# Fitting a minibinder to ribosomal protein L22e

How can a small helical protein grip a surface that mixes oily side chains with charges and exposed backbone? Nonpolar groups gain from burial, but polar groups that give up water need new partners. This site on ribosomal protein L22e, much of it made of loops, presents both demands.

Target sequence: MEKTEENLRTYTVNFASQVKDGLITPEDVISYLQSKMKVKNCLKIAAREISFKDNASAIDIVSKEGNIKKRNMKLYLKRYLRTKSLSNFIKVSGDNKDGFSFVYINAVDDAEE

Starting binder, 91 residues: SEEEEEEEEERERRRLLRRLLKMMLKRLRRRRIRLSQLIRHLMIIRRMAPRDIRRYLRRAIRLARRARRRGSEEDEEEVMELMEEIIELLQ

A model of the two together, with the target as the first chain:
Amino acid sequence: MEKTEENLRTYTVNFASQVKDGLITPEDVISYLQSKMKVKNCLKIAAREISFKDNASAIDIVSKEGNIKKRNMKLYLKRYLRTKSLSNFIKVSGDNKDGFSFVYINAVDDAEE
Amino acid sequence: SEEEEEEEEERERRRLLRRLLKMMLKRLRRRRIRLSQLIRHLMIIRRMAPRDIRRYLRRAIRLARRARRRGSEEDEEEVMELMEEIIELLQ
């Protein structure tokens, strides 16, 4: 059975503000994720089963359902920010679906929004 | 060489700090960052900064603390001006 399972999952990561500020590019995020992400304990499988779409101020990450848990996706994104020395200024915010956003850390922004 | 690598690393760090300060300044001018968060960010940036920049950042932090304590728009404007000066020094 070589056909892809019909259950694909797409995570969206929005970082429009950081692109505008020159702190993040979609190319850099995709490159990091391509080199670091695992699927079922194997980088070789992850590289083959994950696709990325550059949407200029955001990216889409497409994989088979179950290959990447949302919690693990968030950890990869947090690690990216730490590697770029941005983790003290930018946090990863998840929604109740499959969306993530990079958000500037502000004690008030989270309460006001 | 080691010297070239160290110089490039320092240049990259200066670019990062400059971009972070520009982002923070923009948010401060638009009143989209509280002074307490600005102070926290400035303290983090100070730890990453070259020694000659650190004293300007210390002064900016002191001004921001005073602005927060007094509710002073004049002190906030002084913080903005000092941040602009630091951004130029980091070029």

All structures and binding outcomes here are computational estimates, and none has been measured.

In the starting model, binder L20 on helix 1 and H41, I44 and I45 on helix 2 surround target F89. Binder M23 and R27 lie against target Y104, while binder R19 and K26 make polar contacts with target G22 and D21, respectively. Each mutant is compared with the parent, the best design so far, and its substitutions are kept only if it becomes the new parent.

## R to Q at position 34, H to R at position 41

With these substitutions, the modelled complex seems far more loosely bound. In the parent, loop residue R34 has no lasting contact, while H41 rests on target F89. The mutant has no reliable pose. Exchanging a compact ring for a long, charged chain may spoil that packing, although either substitution could be responsible.

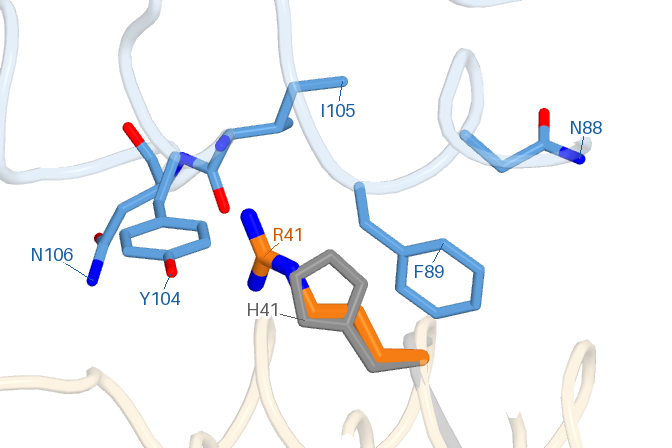
H to R at position 41, overlaid on the parent's pose near target F89, Y104 and N106, with the old side chain gray, the new one orange and target residues blue. Throughout, dashed lines are the polar contacts of just the one model drawn; a bond that most other predictions lack is treated as absent in the text.

## K to N at position 26, I to V at position 33

With this pair, predicted binding weakens, and the mutant cannot be placed with confidence. Binder K26 forms a salt bridge with target D21, which a short, neutral asparagine cannot reproduce. That is the likelier cause, since loop residue I33 has no steady contact.

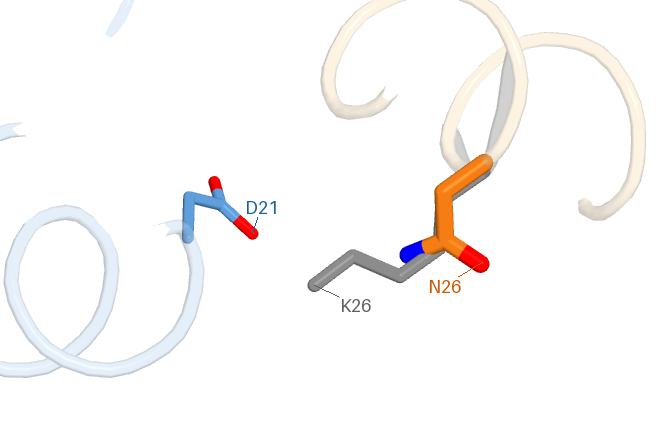
K to N at position 26, with target D21.

## R to F at position 19, R to Q at position 27

Carrying these substitutions, the binder is predicted to interact much more weakly than the parent, and no dependable pose emerges. Binder R19 hydrogen-bonds to the backbone of target G22, and R27 lies against target Y104. A phenylalanine side chain cannot donate that bond, and glutamine offers less reach, so both are suspects.

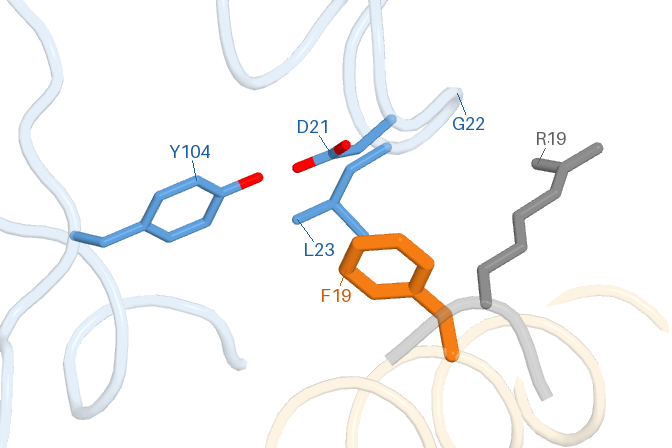
R to F at position 19, with target D21, G22, L23 and Y104.

## L to F at position 20, M to K at position 23

The predicted effect on binding is roughly neutral, so the parent stays. Binder L20 contacts target L23 and F89, whereas F20 meets target F89 and I105. Binder K23 gives up methionine's packing against target D21 and Y104. The binder adopts a different pose, so a similar outcome does not make these side chains interchangeable.

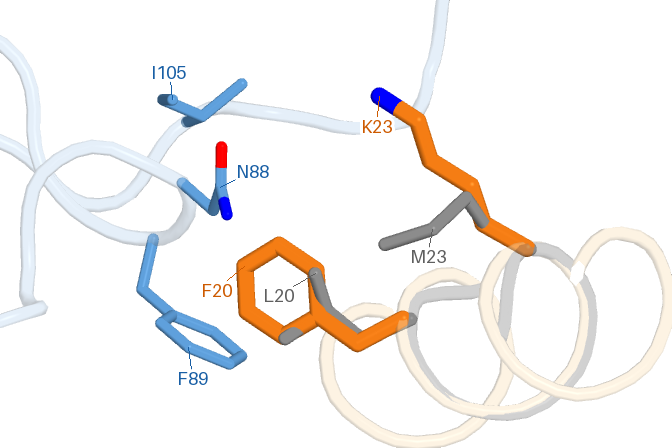
L to F at position 20 and M to K at position 23, with the parent overlaid on the new pose near target N88, F89 and I105.

## L to A at position 16, M to S at position 23

This pair is predicted to reduce affinity sharply, leaving the pose uncertain. In helix 1 of the parent, L16 grazes target L23 and the K84–L86 stretch, while M23 covers target D21 and Y104. Shortening both removes nonpolar surface, which plausibly leaves the helix too little to rest on.

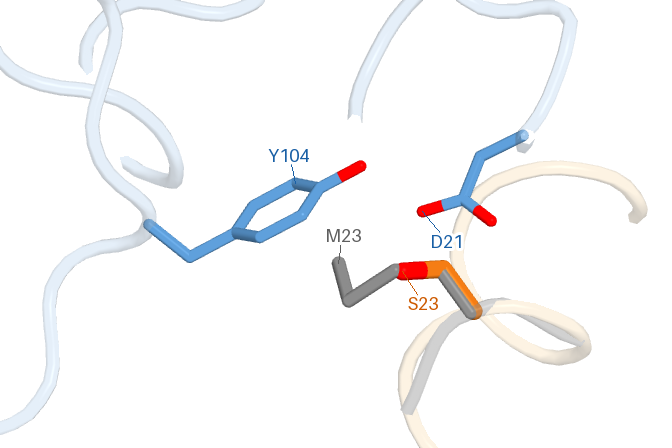
M to S at position 23, overlaid on the parent's pose near target D21 and Y104.

## R to A at position 34, Q to T at position 37

With these substitutions, the modelled complex seems far more tightly bound, and this mutant becomes the parent. Binder A34 settles against target V108, where arginine had no steady partner. On helix 2, Q37's packing against target N106 gives way to light T37 contacts along target I105 to V108. Smaller side chains may let this segment approach more closely, though the credit belongs to the pair.

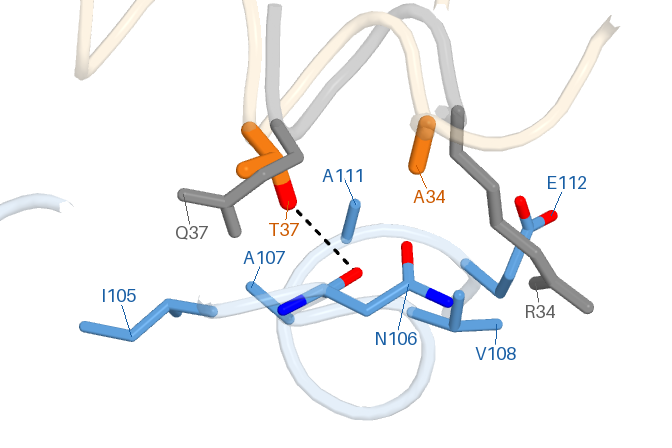
R to A at position 34 and Q to T at position 37, with target I105 to V108, A111 and E112.

## R to T at position 32, T to S at position 37

With this pair, predicted binding weakens greatly. Loop residue R32 only brushes target N106, whereas T32 makes a backbone-to-backbone hydrogen bond with target V108. Binder S37, lacking threonine's methyl group, packs against target N106 alone. The pose shifts, and binder R19 loses its packing on target G22. A new hydrogen bond may not repay a disturbance elsewhere.

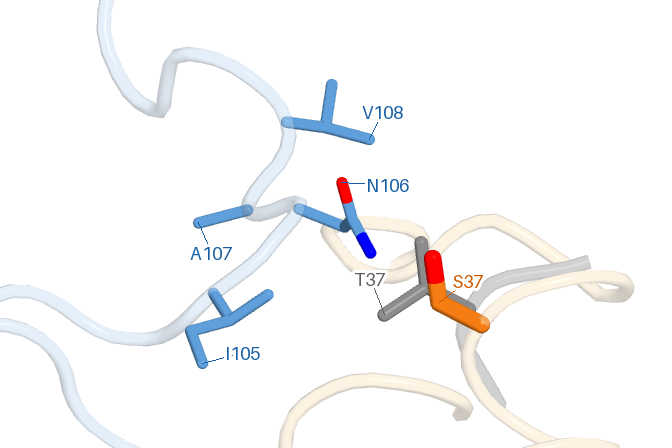
T to S at position 37, with target I105 to V108.

## R to H at position 19

Carrying this substitution, the binder is expected to interact far more weakly than the parent. Arginine's packing and hydrogen bond at target G22 give way to an unresolved pose. Histidine can donate hydrogen bonds, but its rigid ring may be unable to aim one at this backbone.

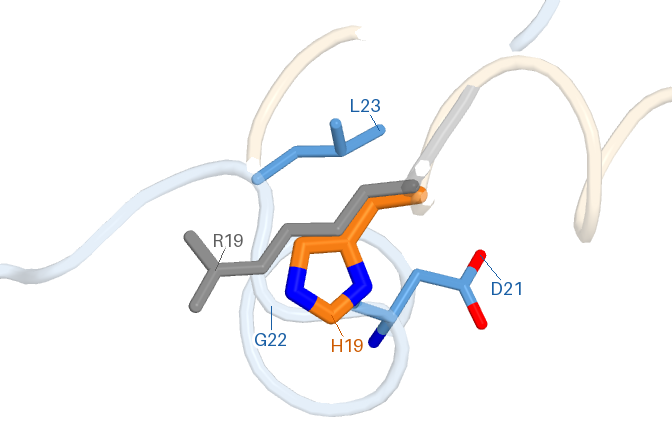
R to H at position 19, with target D21, G22 and L23.

## R to Q at position 27, I to F at position 33

The predicted effect on binding is about neutral, and the parent stays. Binder Q27 only skims target Y104, where arginine packs. Binder F33 extends isoleucine's faint contact with target N106 to target I105. Unless these effects cancel, glutamine is tolerated, which points toward F19 as the problem in the earlier mutant containing Q27.

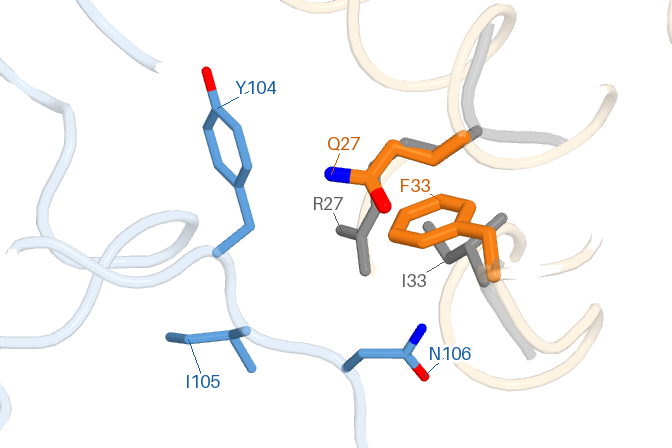
R to Q at position 27 and I to F at position 33, with target Y104, I105 and N106.

## T to V at position 37, L to A at position 89

This pair is predicted to reduce affinity greatly. Binder V37 packs on target N106 and A107, in place of threonine's broader, lighter contact. Valine has threonine's shape but no hydroxyl for this polar stretch. Binder position 89, on helix 4, makes no steady target contact with either side chain, though alanine could loosen the binder's own fold.

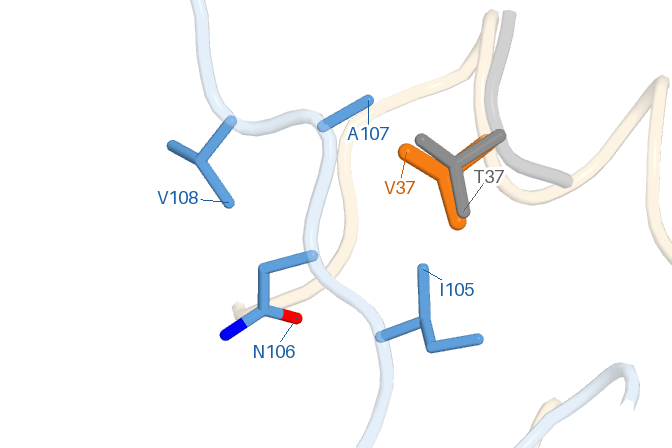
T to V at position 37, with target I105 to V108.

## I to L at position 33

With this substitution, the modelled complex seems more tightly bound, making this mutant the new parent. Binder I33 grazes target N106, yet L33 has no steady contact, so the contacts do not explain the gain. Moving the side-chain branch away from the backbone might ease the loop's conformation.

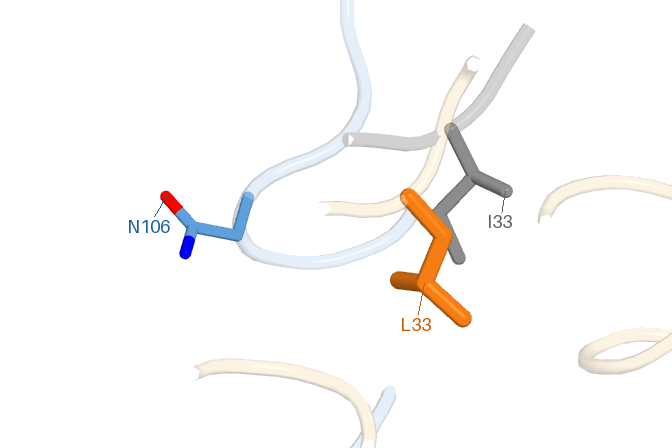
I to L at position 33, with target N106.

## L to F at position 16, L to M at position 20

With this pair, predicted binding weakens severely, and no trustworthy pose remains. Binder L16 lightly touches target L23 and K84 to L86, and L20 packs against target L23 and F89. Both replacements are nonpolar, suggesting a problem of shape.

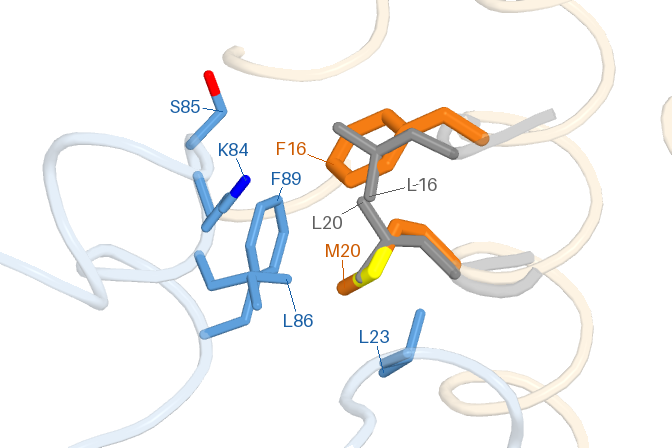
L to F at position 16 and L to M at position 20, with target L23, K84 to L86 and F89.

## L to M at position 20

Carrying only this substitution, the binder is again predicted to interact far more weakly than the parent, with no reliable pose. Methionine at 20 is therefore enough to cause a loss. Its flexible, unbranched chain may brace target L23 and F89 less well than leucine does.

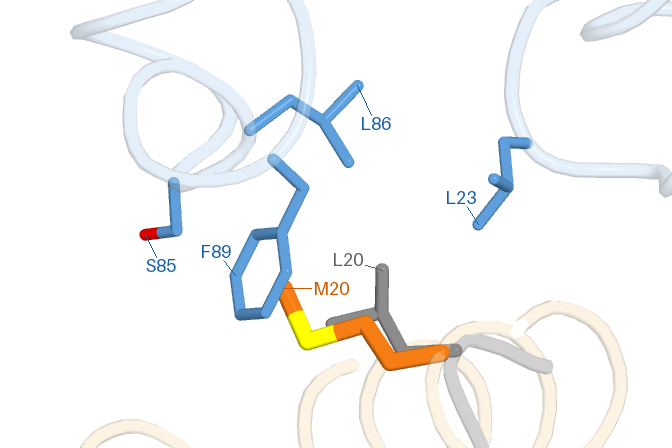
L to M at position 20, overlaid on the parent's pose near target L23, S85, L86 and F89.

## I to M at position 44, I to A at position 45

The predicted effect on binding is a large reduction. Binder M44 retains isoleucine's contacts with target N88 and F89, but A45 scarcely reaches the ring that I45 packs against. Binder M24 gains contact with target F89, apparently without compensating. Lost bulk at 45 is a plausible cause, though crowding at 44 is also possible.

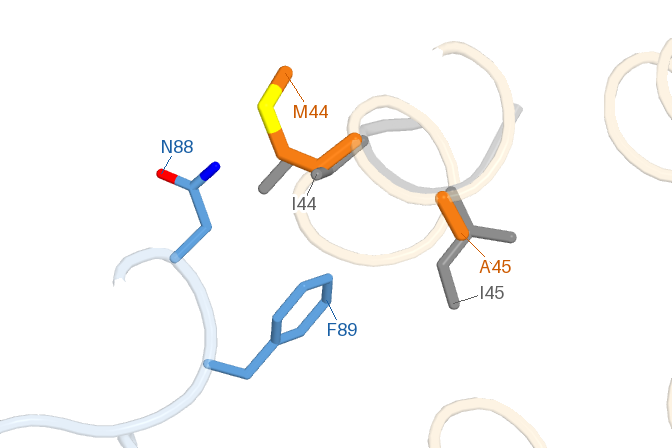
I to M at position 44 and I to A at position 45, with target N88 and F89.

## L to F at position 16

This substitution is predicted to reduce affinity markedly. Binder F16 presses on target S85 and L86, replacing leucine's light contact with those residues and with target L23 and K84. The larger ring may hold helix 1 away from its preferred position.

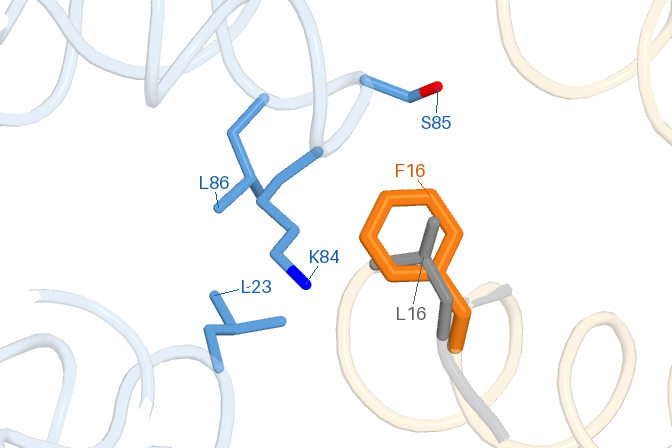
L to F at position 16, with target L23 and K84 to L86.

## K to R at position 26

With this substitution, the modelled complex seems about as tightly bound, and the parent stays. Binder R26 preserves lysine's salt bridge with target D21, suggesting that either long, positive side chain can serve.

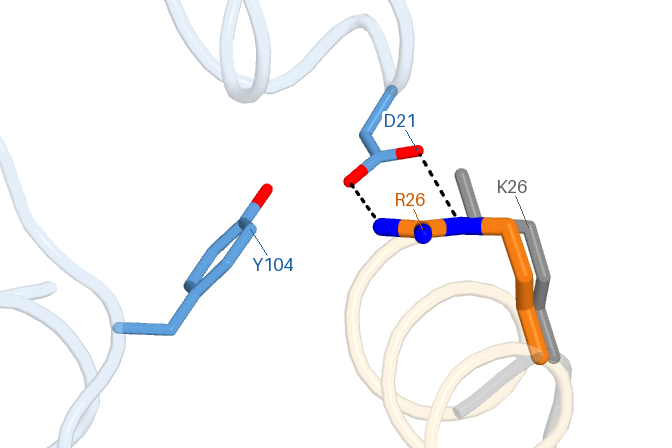
K to R at position 26, with target D21 and Y104.

## R to N at position 19, I to A at position 44

With this pair, predicted binding improves, and the mutant becomes the parent. Binder N19 loses arginine's packing on target G22 but keeps the hydrogen bond to its backbone, so positive charge appears unnecessary. Binder A44 still packs against target N88 and F89. Smaller side chains may allow a closer fit, though neither substitution is tested alone.

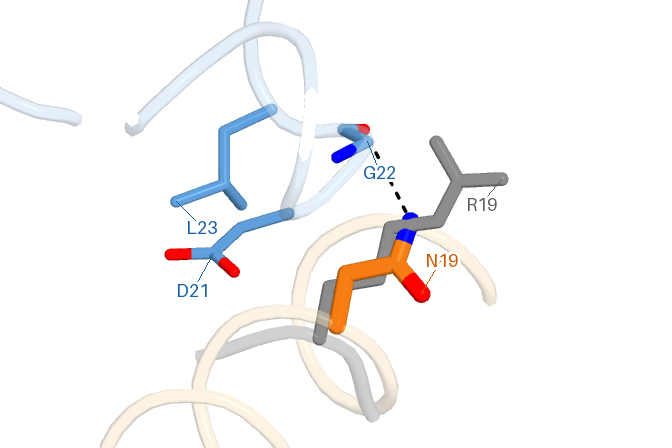
R to N at position 19, with target D21, G22 and L23.

## What this target wants from a binder

The best design carries N19, L33, A34, T37 and A44. Its interface is modelled with confidence, and it is predicted to bind far better than the starting binder.

Final sequence: SEEEEEEEEERERRRLLRNLLKMMLKRLRRRRLALSTLIRHLMAIRRMAPRDIRRYLRRAIRLARRARRRGSEEDEEEVMELMEEIIELLQ

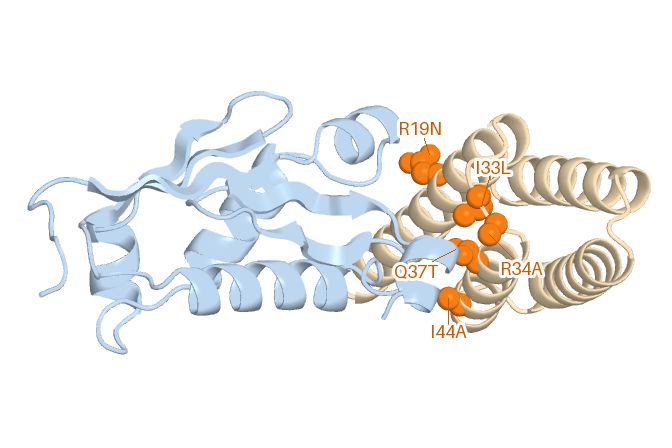
The final complex, with the target pale blue, the binder pale orange and side chains that differ from the start as orange spheres.

The predictions favor a close-fitting, largely nonpolar cradle for target F89, built from binder L20, H41, A44, I45 and M48. They favor keeping leucine at 16 and 20 and bulk at 45, while a methyl group suffices at 44. Binder M23 and R27 cover target Y104, although glutamine seems tolerable at 27.

At the polar edges, the predictions favor an amide or guanidinium donor at binder position 19 for the backbone of target G22, and lysine or arginine at 26 for target D21. Near target N106, they favor binder L33, a small residue at 34 and threonine at 37. In the final model, T37 hydrogen-bonds to the backbone of target A107, and binder R32 makes a backbone hydrogen bond with target N106.

The clearest binder substitutions to avoid are phenylalanine at 16, histidine at 19 and methionine at 20, each predicted to be very costly on its own. Phenylalanine at 19, arginine at 41, asparagine at 26, and serine or valine at 37 also look unfavorable, but that evidence comes only from paired substitutions.